Nanobody swaps against UPF0235 protein ENG10_03385

A tyrosine stands out among the aliphatic and charged side chains on the strands of this site. The target is UPF0235 protein ENG10_03385 from a Candidatus Bathyarchaeota archaeon, possibly just one domain of it, and the binder is a nanobody. All structures and outcomes here are computed, not measured, and real binding may differ.

Target sequence: MKNSECAVSIKETKEGTIIKVYVKPKSKRFSIKFENNEIIVHCTEPPIKGRANREIEKKLSKIFKVKTIILSGHSSQHKYILIQGLSFEKVKHVLSNFESKGRTVSS

Starting nanobody: QVQLVESGGGLVQAGGSLTLSCVASGRTFSIRPVGWFRQAPGKEREFVAAINPFGDDTNYADSVKGRFTISRDDAKNTVYLQMNSLKPEETAVYYCAAQKLGLGPFTLSTVAYWGQGTQVTVSS

Backbone model:
């Protein structure tokens, strides 16, 4: 993952690190991809009654091993998500490892 | 808890400029949407501008678009409102506001914390 991609989509705060993601719901599997300076999250649930949002928070919390919270964009494909308590460098490292292994998080 | 303190208000001639500042204390400022409302005498408090925690999404009332600019500096726990080309009808008390966590649009009903306000008076 390039440094320029991190600068556009990842911001460290005192409470943890915020990532800006684009969500593609109703995908075959949960996955994270990096394209055109965007973090793309594929989730399996439809975008109704908060189902996609709950899946995203659950799966990302497992990936980062900390609580994650959607801060804004609950009804939008563009979402801003807090990775609680983790630094920019730690979040970048985890995302890079996940991408390079092509892994998905199963429920 | 978040405490908000506004400054930078005052008297200015129509067509002039002012910069309002809002200094926050407390832990969660950097992950909250923050913004400005204003209230003229005898009127309801109305939305002026907001900025998201990431800093890349700003929203403005139609009446101030192109003239006002909101920004934030999370290292200083400060929100700014640059007001240019001020009009007499913009005379009001300006309030800094921080939104409840995890909520949608930035509205009066979703504000968690208010500042005490700073008076802006625009003379003709």
């Amino acid at each position: 993952m390039k440094n320029s991609e991190c600068a556009v989509s990842i911001k460290e705060t005192k409470e943890g690190t915020i990532i800006k993601v684009y969500v593609k719901p109703k995908s075959k599997r949960f996955s994270i991809k990096f394209e055109n300076n965007e973090i793309i999250v594929h989730c399996t649930e439809p975008p109704i009654k908060g189902r996609a949002n709950r899946e995203i928070e659950k799966k990302l919390s497992k990936i980062f091993k900390v609580k994650t919270i959607i801060l804004s964009g609950h009804s939008s494909q563009h979402k801003y998500i807090l990775i609680q308590g983790l630094s920019f460098e730690k979040v970048k490292h985890v995302l890079s490892n996940f991408e390079s292994k092509g892994r998905t998080v199963s429920s | 808890q978040v405490q908000l303190v506004e400054s930078g208000g005052g008297l200015v001639q129509a067509g002039g400029s002012l910069t309002l500042s809002c200094v926050a204390s407390g832990r969660t400022f950097s992950i909250r949407p923050v913004g400005w409302f204003r209230q003229a005498p005898g009127k309801e408090r109305e939305f002026v501008a907001a900025i998201n925690p990431f800093g890349d999404d700003t929203n403005y009332a139609d009446s101030v678009k192109g003239r006002f600019t909101i920004s934030r500096d999370d290292a200083k726990n400060t929100v700014y409102l640059q007001m240019n080309s001020l009009k007499p009808e913009e005379t009001a008390v300006y309030y800094c506001a921080a939104q409840k966590l995890g909520l949608g649009p930035f509205t009066l009903s979703t504000v968690a914390y208010w500042g005490q306000g700073t008076q802006v008076t625009v003379s003709s």

Numbering runs sequentially along each chain, not by an antibody scheme. Every swap is in the binder, and each trial is compared with the baseline, the best design up to that point.

Trial 1. In the prediction, I31L with F54W appears to compromise binding severely. In the baseline, I31 in CDR1 rests against target E15, L71 and L82. F54 in CDR2 nestles among target V8, S9, I10, K11, I18 and Y80, with a backbone hydrogen bond to K11. The variant cannot be placed reliably, and either the shifted branch or the larger ring could be responsible.

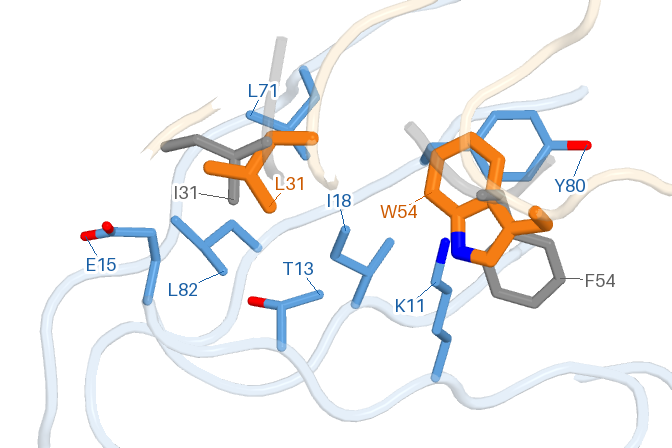
F54W and I31L near target K11, E15, I18, L71, Y80 and L82, with old side chains gray, new ones orange and target residues blue. Each close-up shows one of several predicted models, with close polar atoms joined by dashes; the text goes by what most predictions agree on, which may be fewer bonds.

Trial 2. When G104N is introduced into the baseline, predicted binding improves. Neither residue at this CDR3 position touches the target consistently, so the contacts do not explain the gain. N104 is carried forward.

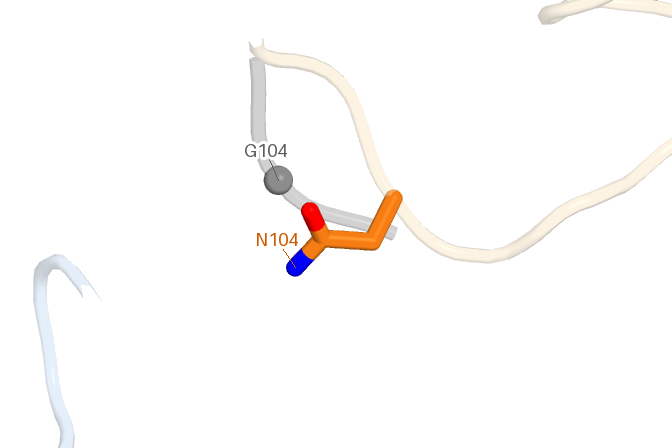
G104N, with no target residue close enough to draw.

Trial 3. Judged against the baseline, the R27Y variant's modelled hold is far looser. R27 in CDR1 forms a salt bridge with target E15, and with tyrosine no dependable binding position emerges. A neutral ring cannot replace that charge pairing, which probably accounts for the loss.

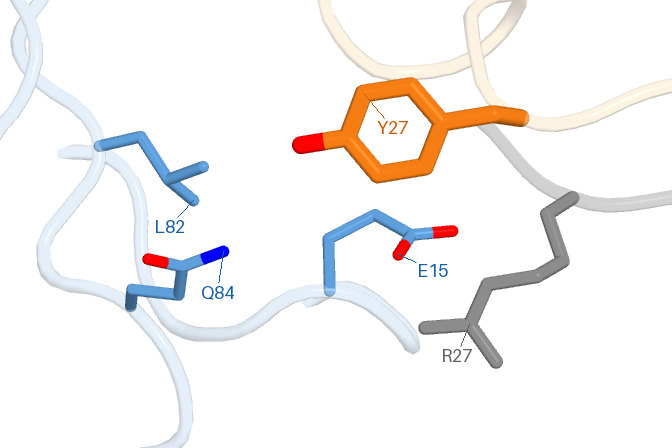
R27Y near target E15, L82 and Q84.

Trial 4. The S30E and P53L variant is predicted to bind much more weakly than the baseline. S30 in CDR1 lies against target T13, while P53 in CDR2 hydrogen-bonds through its backbone to target K11. The variant's placement is uncertain. A longer acid might crowd the interface, or losing proline might loosen the loop.

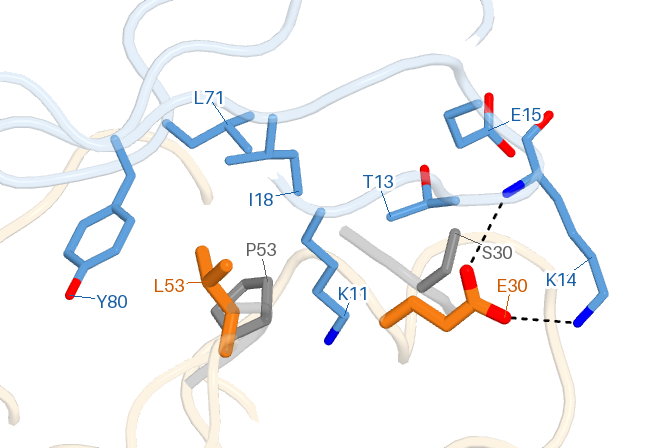
S30E and P53L near target K11, T13, K14, E15 and L71.

Trial 5. The swap D56L badly hurts predicted binding. D56 in CDR2 forms a salt bridge with target K20 and both touches and hydrogen-bonds to target Y80. Leucine is similar in size but can make neither polar bond, which likely explains why no convincing complex forms.

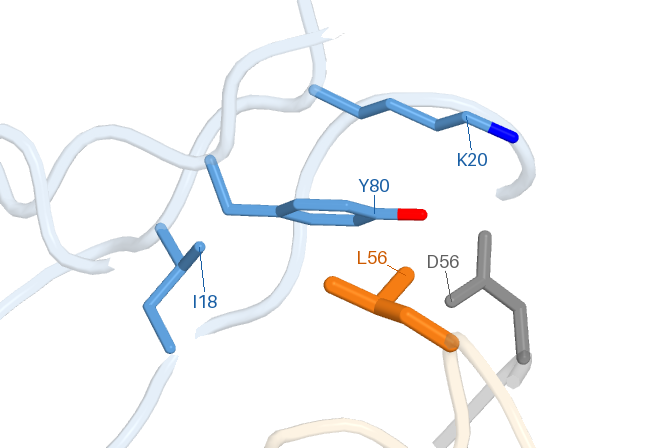
D56L laid onto the earlier design's pose, near target I18, K20 and Y80.

Trial 6. Given S30G and I31G, the model expects greatly diminished binding. These CDR1 side chains cover target T13, E15, L71 and L82 in the baseline, and the variant finds no clear seat. Two glycines remove that surface and may also make the loop too flexible.

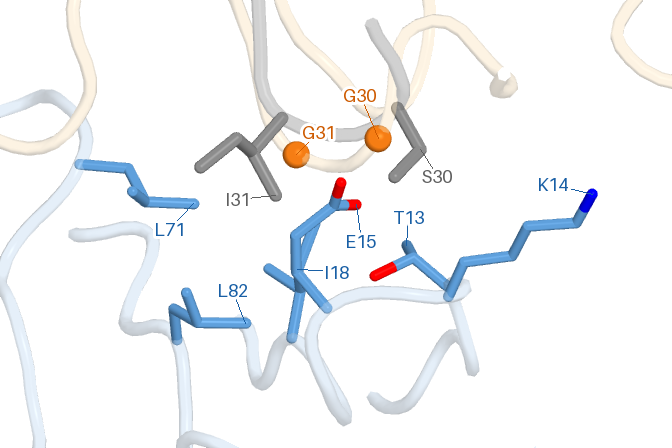
I31G and S30G near target T13, E15, L71 and L82.

Trial 7. G55Y with D56L appears to compromise computed binding heavily. G55 in CDR2 only grazes target K11, while D56 holds target K20 and Y80, and the variant has no trustworthy placement. D56L alone already does comparable damage, so this says little about tyrosine at 55.

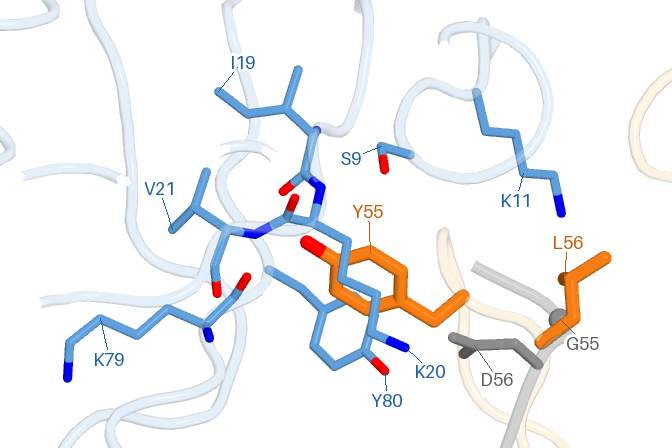
G55Y and D56L laid onto the earlier design's pose, near target S9, K11, K20 and Y80.

Trial 8. When S30A and G55L enter the baseline, predicted binding is sharply weakened. The old residues touch target T13 and, faintly, K11, but the new ones cannot be located with confidence. The CDR2 turn may need glycine's backbone freedom, though the lost serine hydroxyl could also matter.

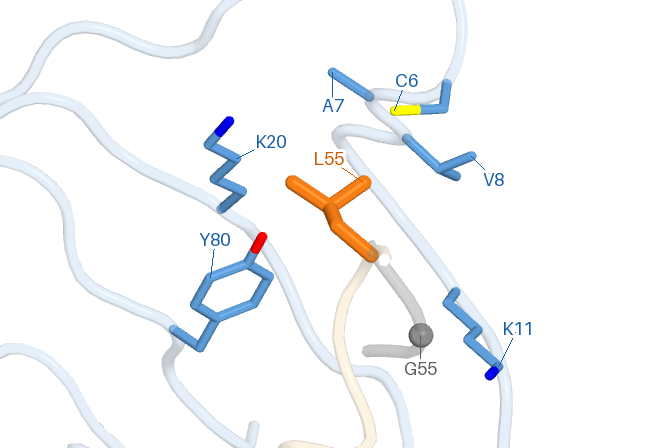
G55L near target V8, K11, K20 and Y80.

Trial 9. Against the baseline, the F54I variant's predicted hold is much looser. F54 spans target V8 through K11, along with I18, K20 and Y80, whereas isoleucine yields no settled complex. Both are hydrophobic, so the flat ring's shape and reach probably matter.

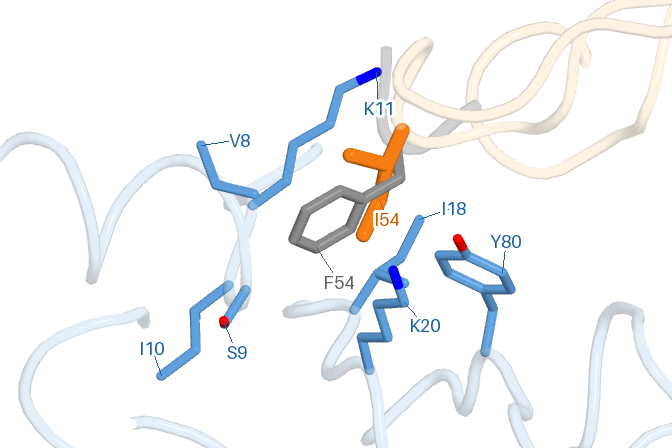
F54I near target V8, S9, I10, K11, I18, K20 and Y80.

Trial 10. The S30D and L101P variant is modelled as binding tighter than the baseline. D30 keeps serine's contact with target T13 and adds a salt bridge and a hydrogen bond to target K14, the latter to its backbone, despite sitting near the like-charged target E15. In CDR3, P101 brushes target L71, where leucine had no lasting contact. The acid offers the more obvious explanation, but neither swap is tested alone. Both are kept.

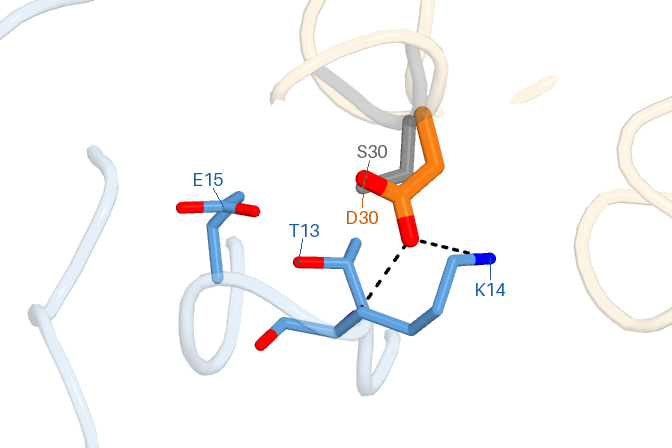
S30D near target T13, K14 and E15.

Trial 11. T28Y with P33N, both in CDR1, greatly helps predicted binding. Y28 lies against target E15, which threonine only skims. N33 hydrogen-bonds to the backbone of target L71, where proline made no steady contact.

Elsewhere, binder N52 gains a hydrogen bond to target S72, and binder P53 and D57 meet target L71 and Y80 respectively. Framework R72 no longer sits near the like-charged target K11, although framework N77 loses its hydrogen bond to target K14. The interface seems to resettle, and the credit cannot be divided. Both swaps join the baseline.

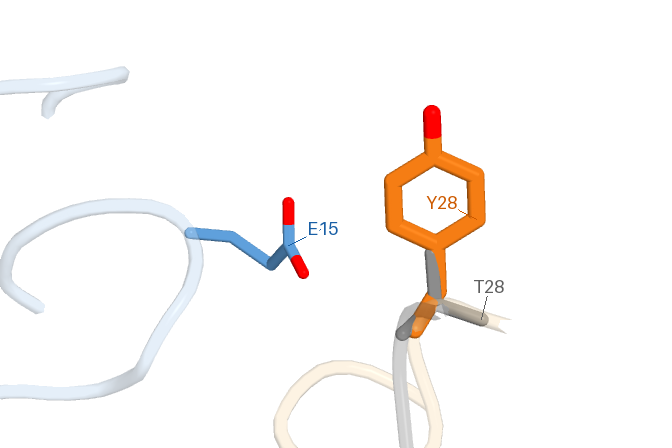
T28Y near target E15.

Trial 12. Given F54L, the model expects greatly diminished binding. Leucine still touches target K11, I18 and Y80 but gives up S9, I10 and K20, and binder D57 loses target Y80. As with isoleucine, a branched chain seems unable to cover what the ring does.

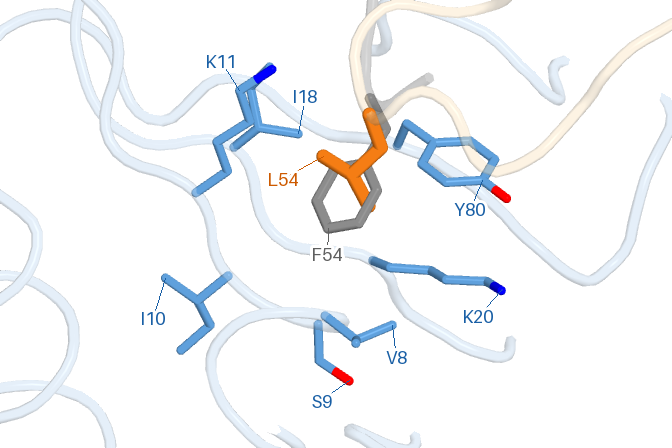
F54L near target S9, I10, K11, I18, K20 and Y80.

Trial 13. In the prediction, Y28F with D57N appears to compromise binding. F28 still rests on target E15, but N57 in CDR2 drops aspartate's contact with target Y80. Binder N33, N52 and G102 lose hydrogen bonds to target L71, S72 and H74 respectively, and binder R72 again nears target K11. New contacts from binder D30 and D74 to target K14 apparently do not compensate. Either swap could cause this shift.

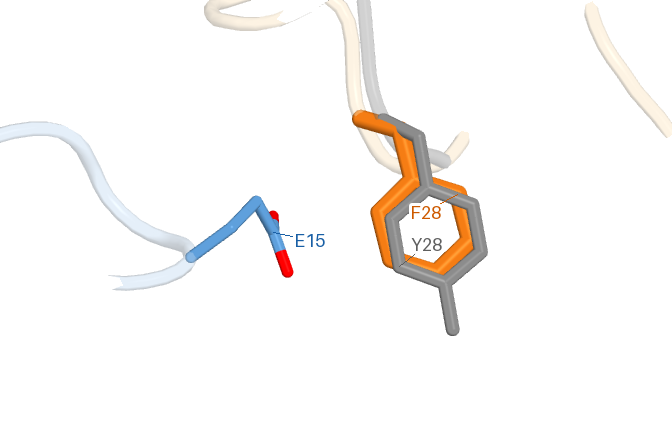
Y28F near target E15.

Trial 14. When I31A and D56N are introduced, predicted binding is drastically weakened, and no reliable arrangement is found. Alanine removes most of the side chain lying on target T13, E15, L71 and L82. Asparagine can still hydrogen-bond but lacks the charge to pair with target K20. Either loss might suffice.

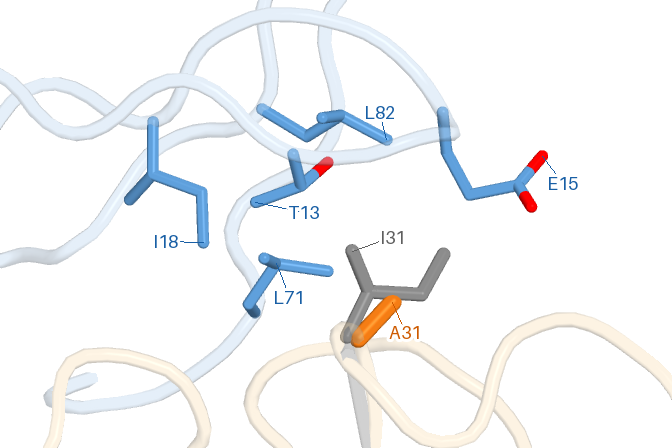
I31A laid onto the earlier design's pose, near target T13, E15, L71 and L82.

Trial 15. Judged against the baseline, the F54A variant's computed hold is far looser. Of the ring's broad footprint, alanine retains only target Y80. Binder N52 and D57 also lose target S72 and Y80 respectively, suggesting that the ring helps seat the rest of CDR2.

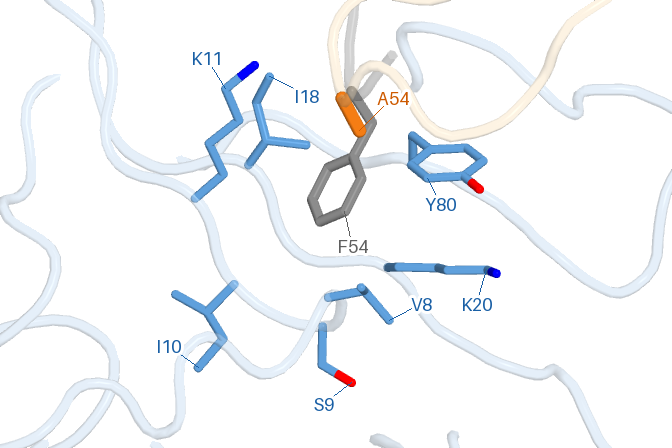
F54A near target S9, I10, K11, I18, K20 and Y80.

Trial 16. The G102R variant is predicted to bind more weakly than the baseline. G102 in CDR3 hydrogen-bonds through its backbone to target H74. Arginine also bonds to H74, forms a salt bridge with target E57, lies on target I69 and L71, and hydrogen-bonds to the backbone of target I70.

However, binder N33, N52 and P53 lose their contacts with target L71 and S72. As in trial 13, binder R72 nears target K11 while binder D30 and D74 gain contacts with target K14. The long side chain seems to win its contacts by displacing more useful ones.

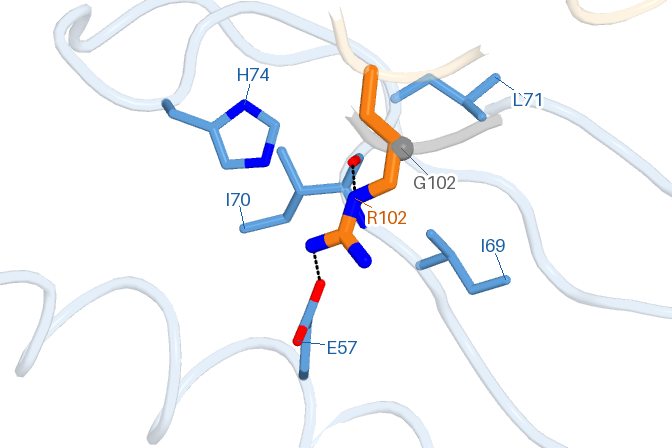
G102R near target E57, I69, I70, L71 and H74.

Trial 17. The swap L103A helps predicted binding. Both residues at this CDR3 position only skim target L71 and H74, but binder F54 regains its backbone hydrogen bond to target K11. Less bulk may let the binder settle, though the local contacts show no cause. A103 is kept.

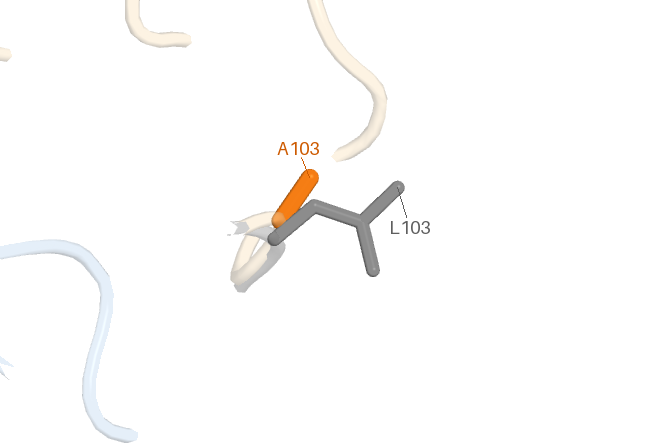
L103A, with no target residue close enough to draw.

The best design overall carries T28Y, S30D, P33N, L101P, L103A and G104N. It is predicted to bind far better than the start, with a confidently modelled interface in which N104 now touches and hydrogen-bonds to target H74.

Final nanobody: QVQLVESGGGLVQAGGSLTLSCVASGRYFDIRNVGWFRQAPGKEREFVAAINPFGDDTNYADSVKGRFTISRDDAKNTVYLQMNSLKPEETAVYYCAAQKPGANPFTLSTVAYWGQGTQVTVSS

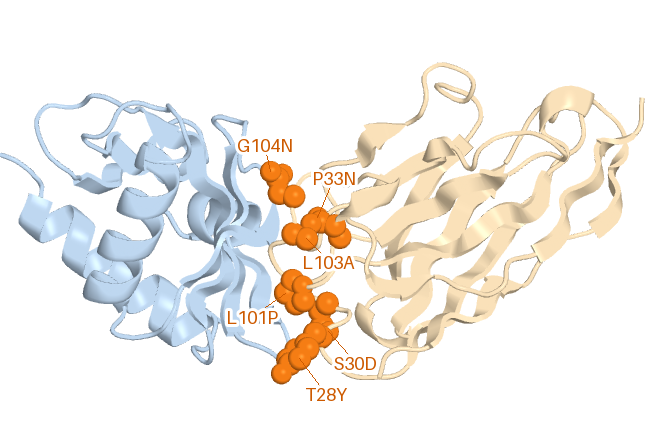
The final complex, with the target pale blue, the binder pale orange and side chains that differ from the start as orange spheres.

The predictions favor a binder with phenylalanine at 54, spread across target V8 through K11, I18, K20 and Y80. They also favor complementary charges: D56 for target K20, with a hydrogen bond to Y80, and R27 for target E15. Framework D74 pairs with target K11 throughout the start and final models, but is never swapped.

With less certainty, because these positions change only in pairs, the predictions favor isoleucine at 31 against target L71 and L82, aspartate at 30 beside target K14, tyrosine at 28 on target E15, and asparagine at 33 for the backbone of target L71. P53, G55 and D57 are safest left alone. Near target L71 and H74, compact CDR3 residues fare best: P101, G102, A103 and N104.

The predictions argue against aliphatic replacements at 54, against removing the charge at 27 or 56, and against bulk at 102 that adds local contacts at the expense of those with target L71 and S72.